# Recognizing a hydrophobic patch between strand and helix on a DUF559 domain

A helical binder faces a mixed chemical problem on this bacterial DUF559 domain-containing protein. The site runs from a group of strands across to a helix and is rich in leucine and alanine, yet it is bordered by acidic side chains, an arginine and a stretch of exposed backbone. A partner has to cover the nonpolar surface while accommodating the polar groups around it.

Target sequence: MGHMEVDFLCEALRLVLELDGQQHLADADAYRRDRRKDALLQQHGYFILRFLAQDAAKHLDRVLDNILGVLVSRRNKL

Starting design, a 68-residue minibinder: HSLLEFLSEMIRLMFKVINNSTDEEEYKRNLEEFKERFEEKVEEFPEHADVAEEIERRILRILERVFQ

In silico complex, binder last:
């Protein structure tokens, strides 16, 4: 993926996982960077899954179930 | 060490198994390495030992589903 930094990368299934801090939602520059990053990743065939970091910590089972669904779906398509 | 940091490390370990396993022999080998690395990370985050077993169980289930 060149020099693009992502939080978590599953290259084999072309899945990007991002855990965003709550401050990220109030930052217009961060929003614009995320939108540009997402567009580039999508152009290269990556699926992007984003969670709030606070939700990941509080609701681990939901987050892991969501990741499972995406991983299985991507495995079936790739 | 926060729970988020522990989860982040566990997700990195899980993705490493998926990224590096192209056949059943590699998967079995990488899964054993995952279990060893997981135990090392639990030692780094002893305050999360209680939740670690549940996270490991769920990740092993995810890996089983991905590689079935």
């Amino acid at each position: 993926m060149g020099h693009m930094e992502v939080d978590f990368l599953c290259e084999a299934l072309r899945l990007v996982l991002e855990l965003d801090g709550q401050q990220h939602l109030a930052d217009a520059d961060a929003y614009r960077r995320d939108r540009r990053k997402d567009a580039l990743l999508q152009q290269h065939g990556y699926f992007i899954l984003r969670f709030l970091a606070q939700d990941a910590a509080k609701h681990l089972d939901r987050v892991l179930d969501n990741i499972l669904g995406v991983l299985v779906s991507r495995r079936n398509k790739l | 060490h926060s729970l988020l940091e522990f989860l982040s490390e566990m997700i990195r370990l899980m993705f490493k198994v998926i990224n590096n396993s192209t056949d059943e022999e590699e998967y079995k080998r990488n899964l054993e390495e995952f279990k060893e690395r997981f135990e090392e990370k639990v030692e780094e985050f002893p305050e999360h030992a209680d939740v670690a077993e549940e996270i490991e169980r769920r990740i092993l289930r995810i890996l089983e589903r991905v590689f079935q």

The binder meets the site with its first and third helices. Each mutant is made from the template, the best design up to that point, and is compared with it. All structures and changes in binding described here come from computation, and none has been measured.

## The two ends of helix 1

The binder mutation L3->F appears detrimental to predicted binding. Leucine at this position, near the start of helix 1, rests against A57 of the target, and phenylalanine does the same. The larger ring finds no additional partner, but the contacts do not show why it should cost anything. The starting design remains the template.

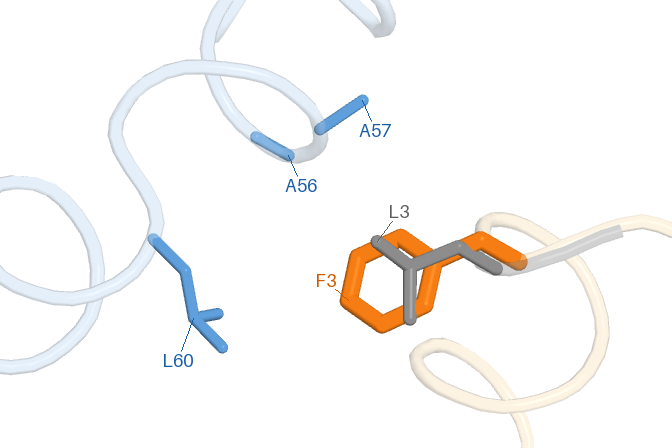
L3->F beside target A56, A57 and L60, with the old side chain in gray, the new one in orange and target residues in blue. Only one of the repeated predictions is pictured each time, with dashes for its possible hydrogen bonds; the text counts only contacts that most of the models share.

N19->L, at the other end of the helix, is predicted to be a severe impairment. The binder's asparagine hydrogen-bonds to the backbone of target L9, E11 and A12 and lies against C10. Leucine is similar in size but can neither donate nor accept a side-chain hydrogen bond, and the mutant cannot be placed on the target with confidence. The likely lesson is that exposed backbone needs a polar partner, even beside a hydrophobic patch.

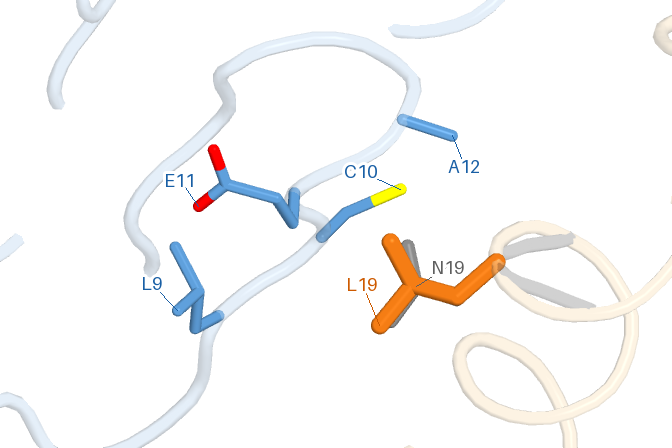
N19->L, laid onto the earlier design's pose, with target L9, C10, E11 and A12.

## The polar rim and its neighbors

The variant carrying R12->K and R58->K looks, in the model, like a much worse binder than the template. R12 in helix 1 hydrogen-bonds to the backbone of target D7 and leans on F8; lysine keeps only the F8 contact. R58 in helix 3 lies along target D61 and L64 and forms a salt bridge with D65. Lysine still touches D61 and L64 but moves its salt bridge to D61, while the binder's E54 now sits close to that same negative charge.

Both mutations preserve charge, which suggests that the reach and multiple hydrogen-bond donors of arginine matter. The loss cannot be divided between the two positions.

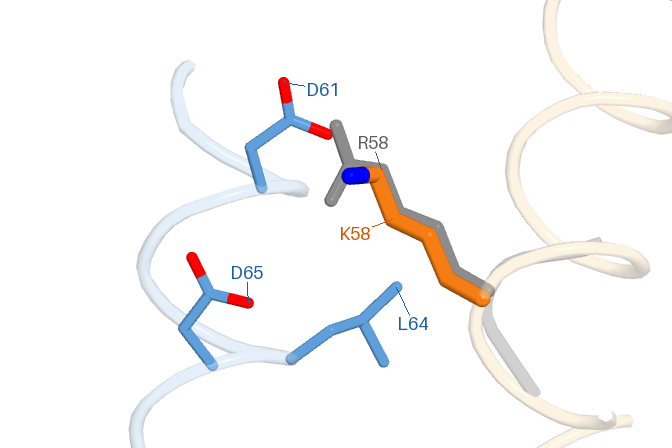
R58->K with target D61, L64 and D65.

The expected effect on affinity of R37->E with Q68->N is strongly detrimental. The binder's R37, in helix 2, has no lasting contact with the target, and its terminal Q68 only grazes target R75. Even so, the double mutant has no reliable bound arrangement. The contacts do not explain this. A charge reversal could disturb the binder's own fold, but neither mutation is tested alone.

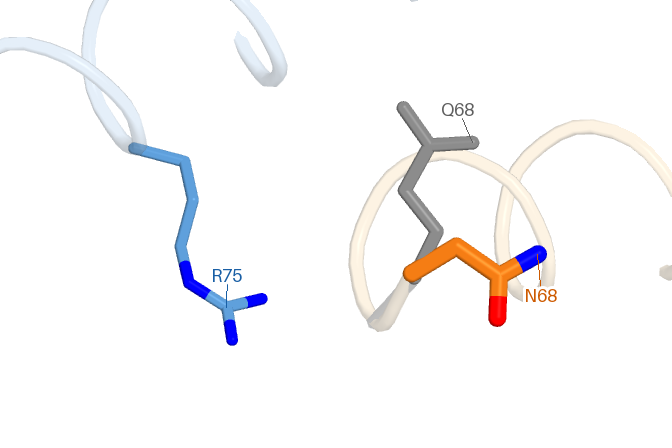
Q68->N with target R75.

## The central hydrophobic surface and the end of helix 3

Together, I11->V and V66->E appear highly detrimental to modelled binding. The binder's I11 sits against F8 and L17 on the target's strands. Its V66, at the end of helix 3, touches target L71 and makes a backbone hydrogen bond to R75. The mutant's position on the target is uncertain, so its new contacts cannot be read. Valine removes a carbon from the middle of the interface, and glutamate brings a charge next to a leucine; either could plausibly do the damage.

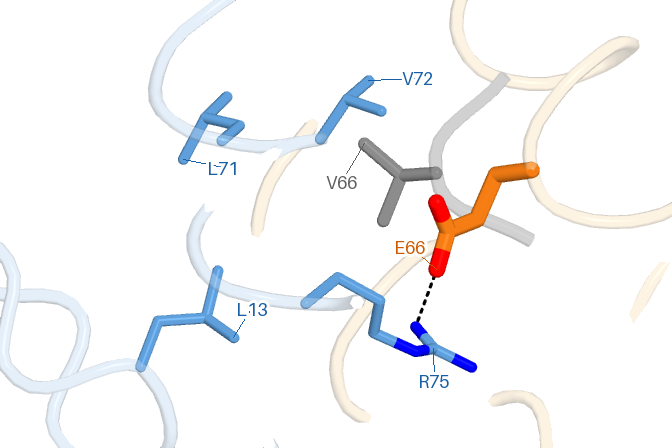
V66->E with target L13, L71, V72 and R75.

L3->F combined with R65->E is a probable improvement in computed binding. F3 touches target A57 as leucine did. In helix 3, E65 keeps both of the arginine's interactions, a contact with target L68 and a backbone hydrogen bond to R75. The binder's L7 meanwhile loses touch with target A56.

Since L3->F alone scores as a setback, the gain most likely comes from R65->E or from the pairing. Replacing a positive charge with a negative one near target R75 may improve the electrostatics, although no new salt bridge appears. Both mutations are carried forward in the new template.

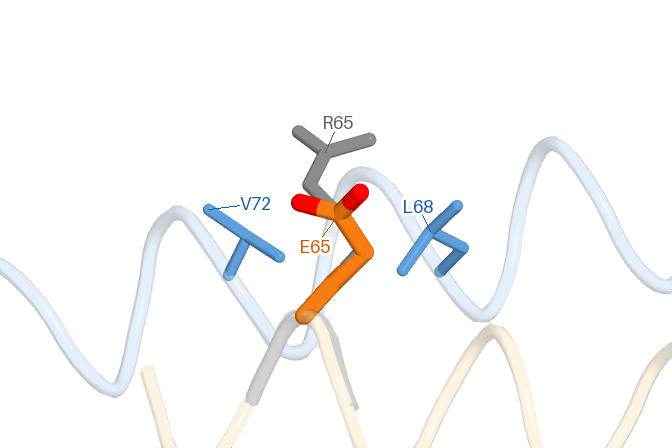
R65->E with target L68 and V72.

## Helix 1 along the strands

The mutant with F3->L and F15->I looks like a far weaker binder than the template, by prediction. In the template, the binder's F15 spreads across target F8, L9, C10 and L17, whereas isoleucine reaches only C10. The restored L3 just brushes target A57. Elsewhere on the binder, L7 regains target A56 and I11 loses target L17.

Leucine at position 3 serves adequately in the starting design, so suspicion falls on the loss of the broad ring at 15, which a compact branched side chain can hardly replace. That mutation is not isolated, however.

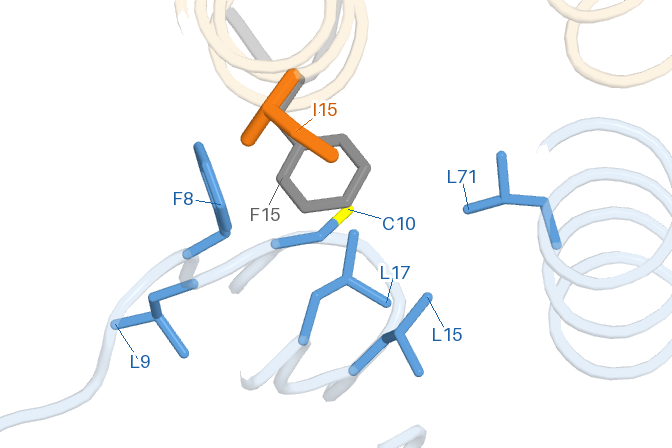
F15->I with target F8, L9, C10, L15, L17 and L71.

For L7->F, essentially no effect on affinity is expected. The binder's leucine touches target L60, and phenylalanine extends this to L19, A56 and L64, while F3 also reaches L60. Against these gains, the binder's I11 loses target L17, its R58 loses a contact with D61, and its E54 comes close to the like charge of D61. The ring seems to fit at its neighbors' expense, so a larger footprint brings no net benefit. The template keeps L7.

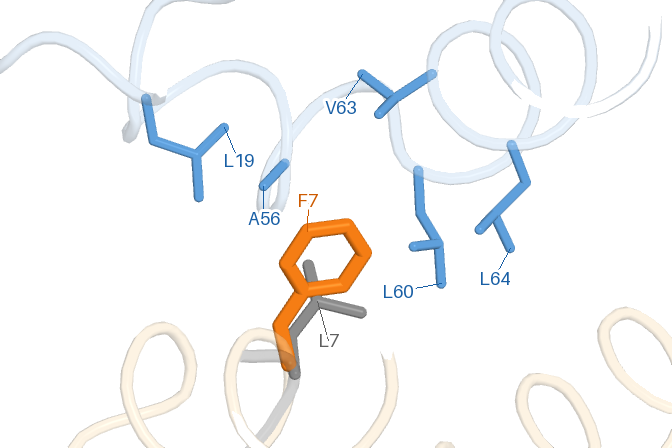
L7->F with target L19, A56, L60, V63 and L64.

S8->N appears very detrimental to predicted binding. The binder's serine lies against target F8, and so does asparagine, so the contacts leave the result unexplained. One possibility is that the helix passes too close to the aromatic ring to house a larger polar group comfortably.

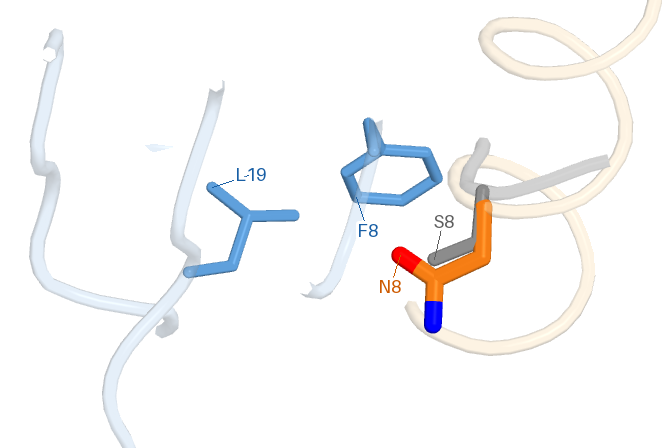
S8->N with target F8 and L19.

## The exposed backbone and the tips of the contact helices

N19->T is likely, on the computed evidence, to be a major impairment. The binder's asparagine again gives up its hydrogen bonds to the backbone of target L9, E11 and A12, and no dependable complex emerges. Threonine is polar, but its hydroxyl sits on a shorter, branched side chain. Taken with the leucine mutant, this suggests that the site needs the geometry of an amide, which can donate and accept hydrogen bonds at the right distance.

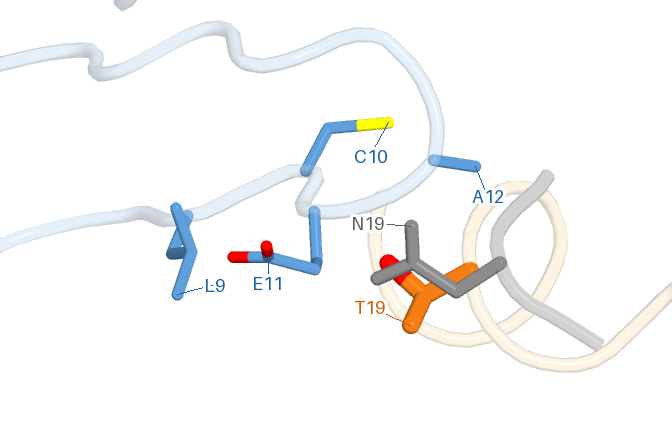
N19->T with target L9, C10, E11 and A12.

The F3->G variant is modelled as a worse binder than the template. Glycine has no side chain to replace the contact between the binder's F3 and target A57. The interface also shifts: binder L7 and I11 pick up target A56 and I67, while binder I55 and R58 lose target L60 and L64. Position 3 seems to benefit from some hydrophobic bulk, though the first mutant shows that more is not always better. Glycine may also loosen the start of the helix.

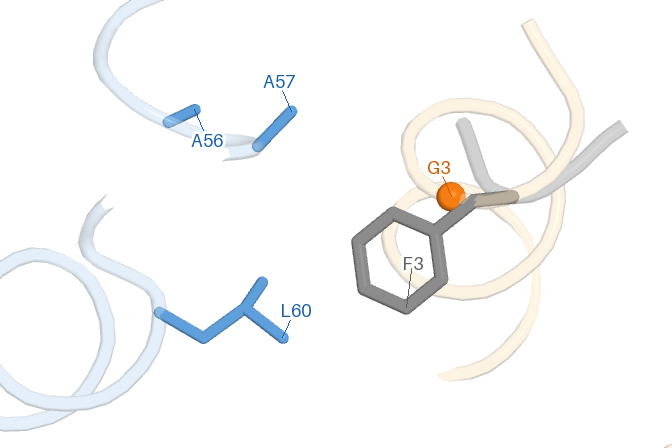
F3->G with target A56, A57 and L60.

The predicted effect of E65->D on affinity is sharply detrimental. The binder's glutamate touches target L68 and makes a backbone hydrogen bond to R75; with aspartate, the bound arrangement becomes uncertain. The charge is unchanged, so charge alone cannot account for this position. Arginine and glutamate both offer a longer aliphatic stem for L68 and both suit a helix better than aspartate, which may be why either supports a complex.

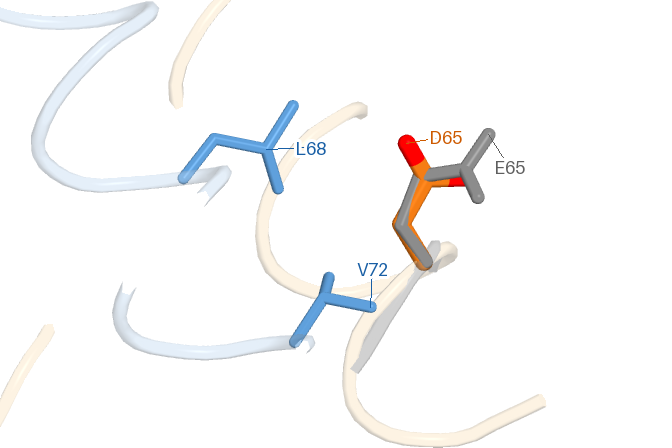
E65->D with target L68 and V72.

H1->L together with N19->G appears deeply detrimental to computed binding. The binder's H1 makes no persistent contact with the target, while glycine at 19 removes the side chain that bonds to the backbone of target L9, E11 and A12. The mutant finds no trustworthy placement. A contribution from H1->L cannot be excluded, but the result agrees with both single mutants of N19.

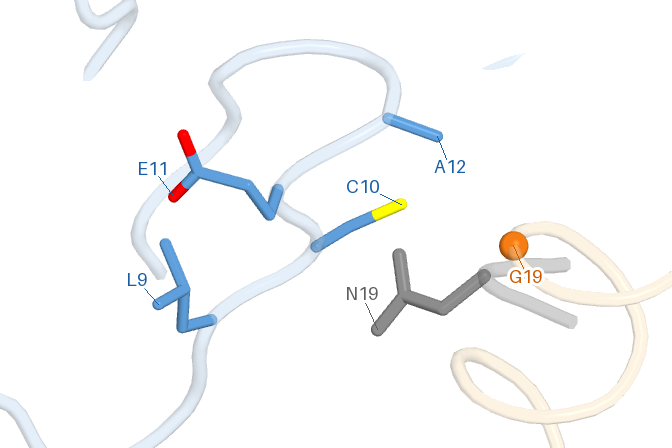
N19->G with target L9, C10, E11 and A12.

## Helix 3 against the target helix

E54->Y is a probable improvement in predicted binding. The binder's glutamate has no stable partner on the target, and in two earlier mutants it strays near the like charge of D61. Tyrosine lies against target L60 and D61 and hydrogen-bonds to D61, while the binder's R58 gives up its packing contact with that residue.

Tyrosine seems well matched to a boundary between nonpolar and acidic surface: the ring covers the leucine, the hydroxyl serves the carboxylate, and a possible repulsion disappears. This mutant becomes the template.

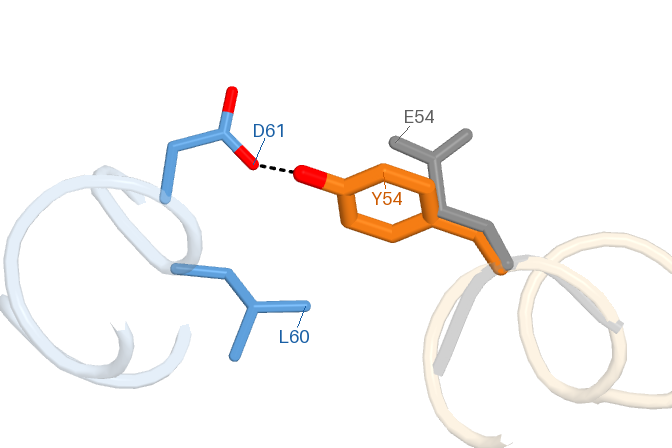
E54->Y with target L60 and D61.

The I62->V variant looks like a poorer binder than the template in the model. The binder's isoleucine touches target L68, and valine touches both L68 and L71. Binder M14 also reaches those two leucines, and F3 reaches target L60. However, binder F15 loses target L17, and E65 loses both its L68 contact and its backbone hydrogen bond to R75. The smaller side chain apparently lets the helices settle differently, trading established interactions for less useful ones. I62 is retained.

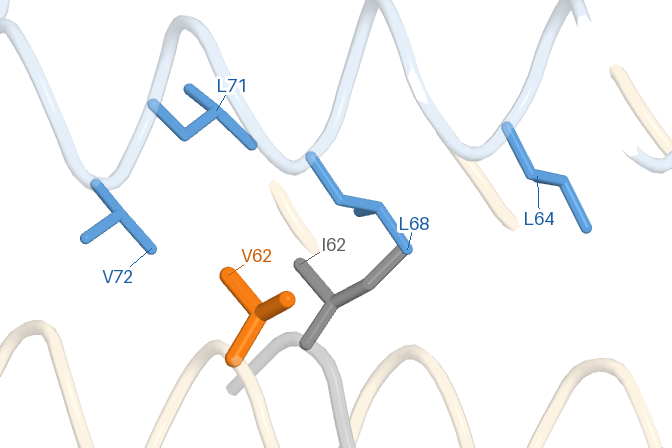
I62->V with target L64, L68, L71 and V72.

The expected effect of I55->T on affinity is detrimental. The binder's isoleucine sits firmly against target L60, which threonine scarcely reaches. A new contact between binder I62 and target L64 does not make up the difference. Threonine keeps the branched shape but is smaller and carries a hydroxyl, probably a poor match for a leucine surface.

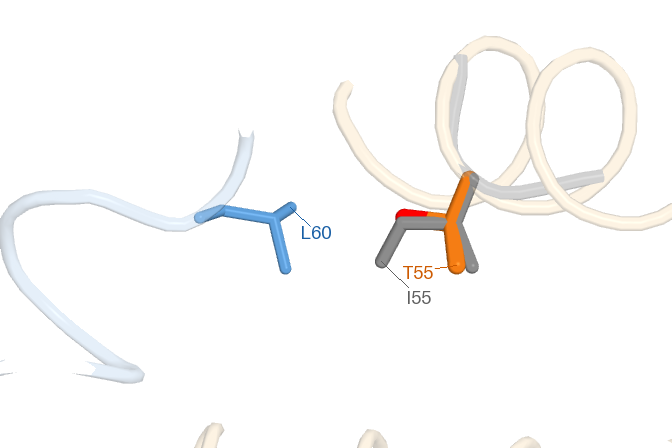
I55->T with target L60.

## The assembled interface

The best design overall carries L3->F, E54->Y and R65->E. It is predicted to bind better than the starting design, and its interface is modelled with confidence.

Final sequence: HSFLEFLSEMIRLMFKVINNSTDEEEYKRNLEEFKERFEEKVEEFPEHADVAEYIERRILRILEEVFQ

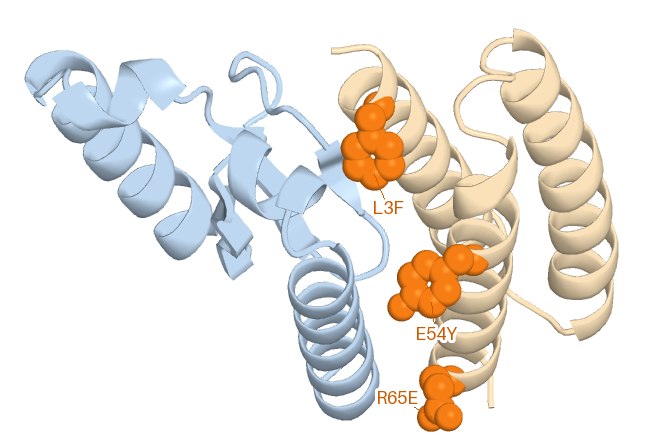
The final complex, with the target in pale blue, the binder in pale orange and side chains that differ from the start as orange spheres.

On helix 1, the predictions favor asparagine at binder position 19, facing the backbone of target L9, E11 and A12; every replacement tried leaves the complex uncertain. They also favor the small serine at 8 beside target F8, and a hydrophobic side chain at 3, with leucine or phenylalanine acceptable at 7. I11 and the aromatic F15 cover the strands, and R12 reaches the backbone of target D7, though these three are tested only in double mutants.

On helix 3, the predictions favor tyrosine at 54 for target L60 and D61, isoleucines at 55 and 62 against the target's leucines, and glutamate at 65 near target L68 and R75. On evidence from double mutants, they also support keeping R58, which forms salt bridges with target D61 and D65 in the final design, and the nonpolar V66 against target L71.

The changes to avoid are those that shorten hydrophobic side chains, put polar groups against the leucine surface or remove the amide at 19. Conservative substitutions also deserve caution, because at this site the predicted fit depends on length and shape as well as on charge.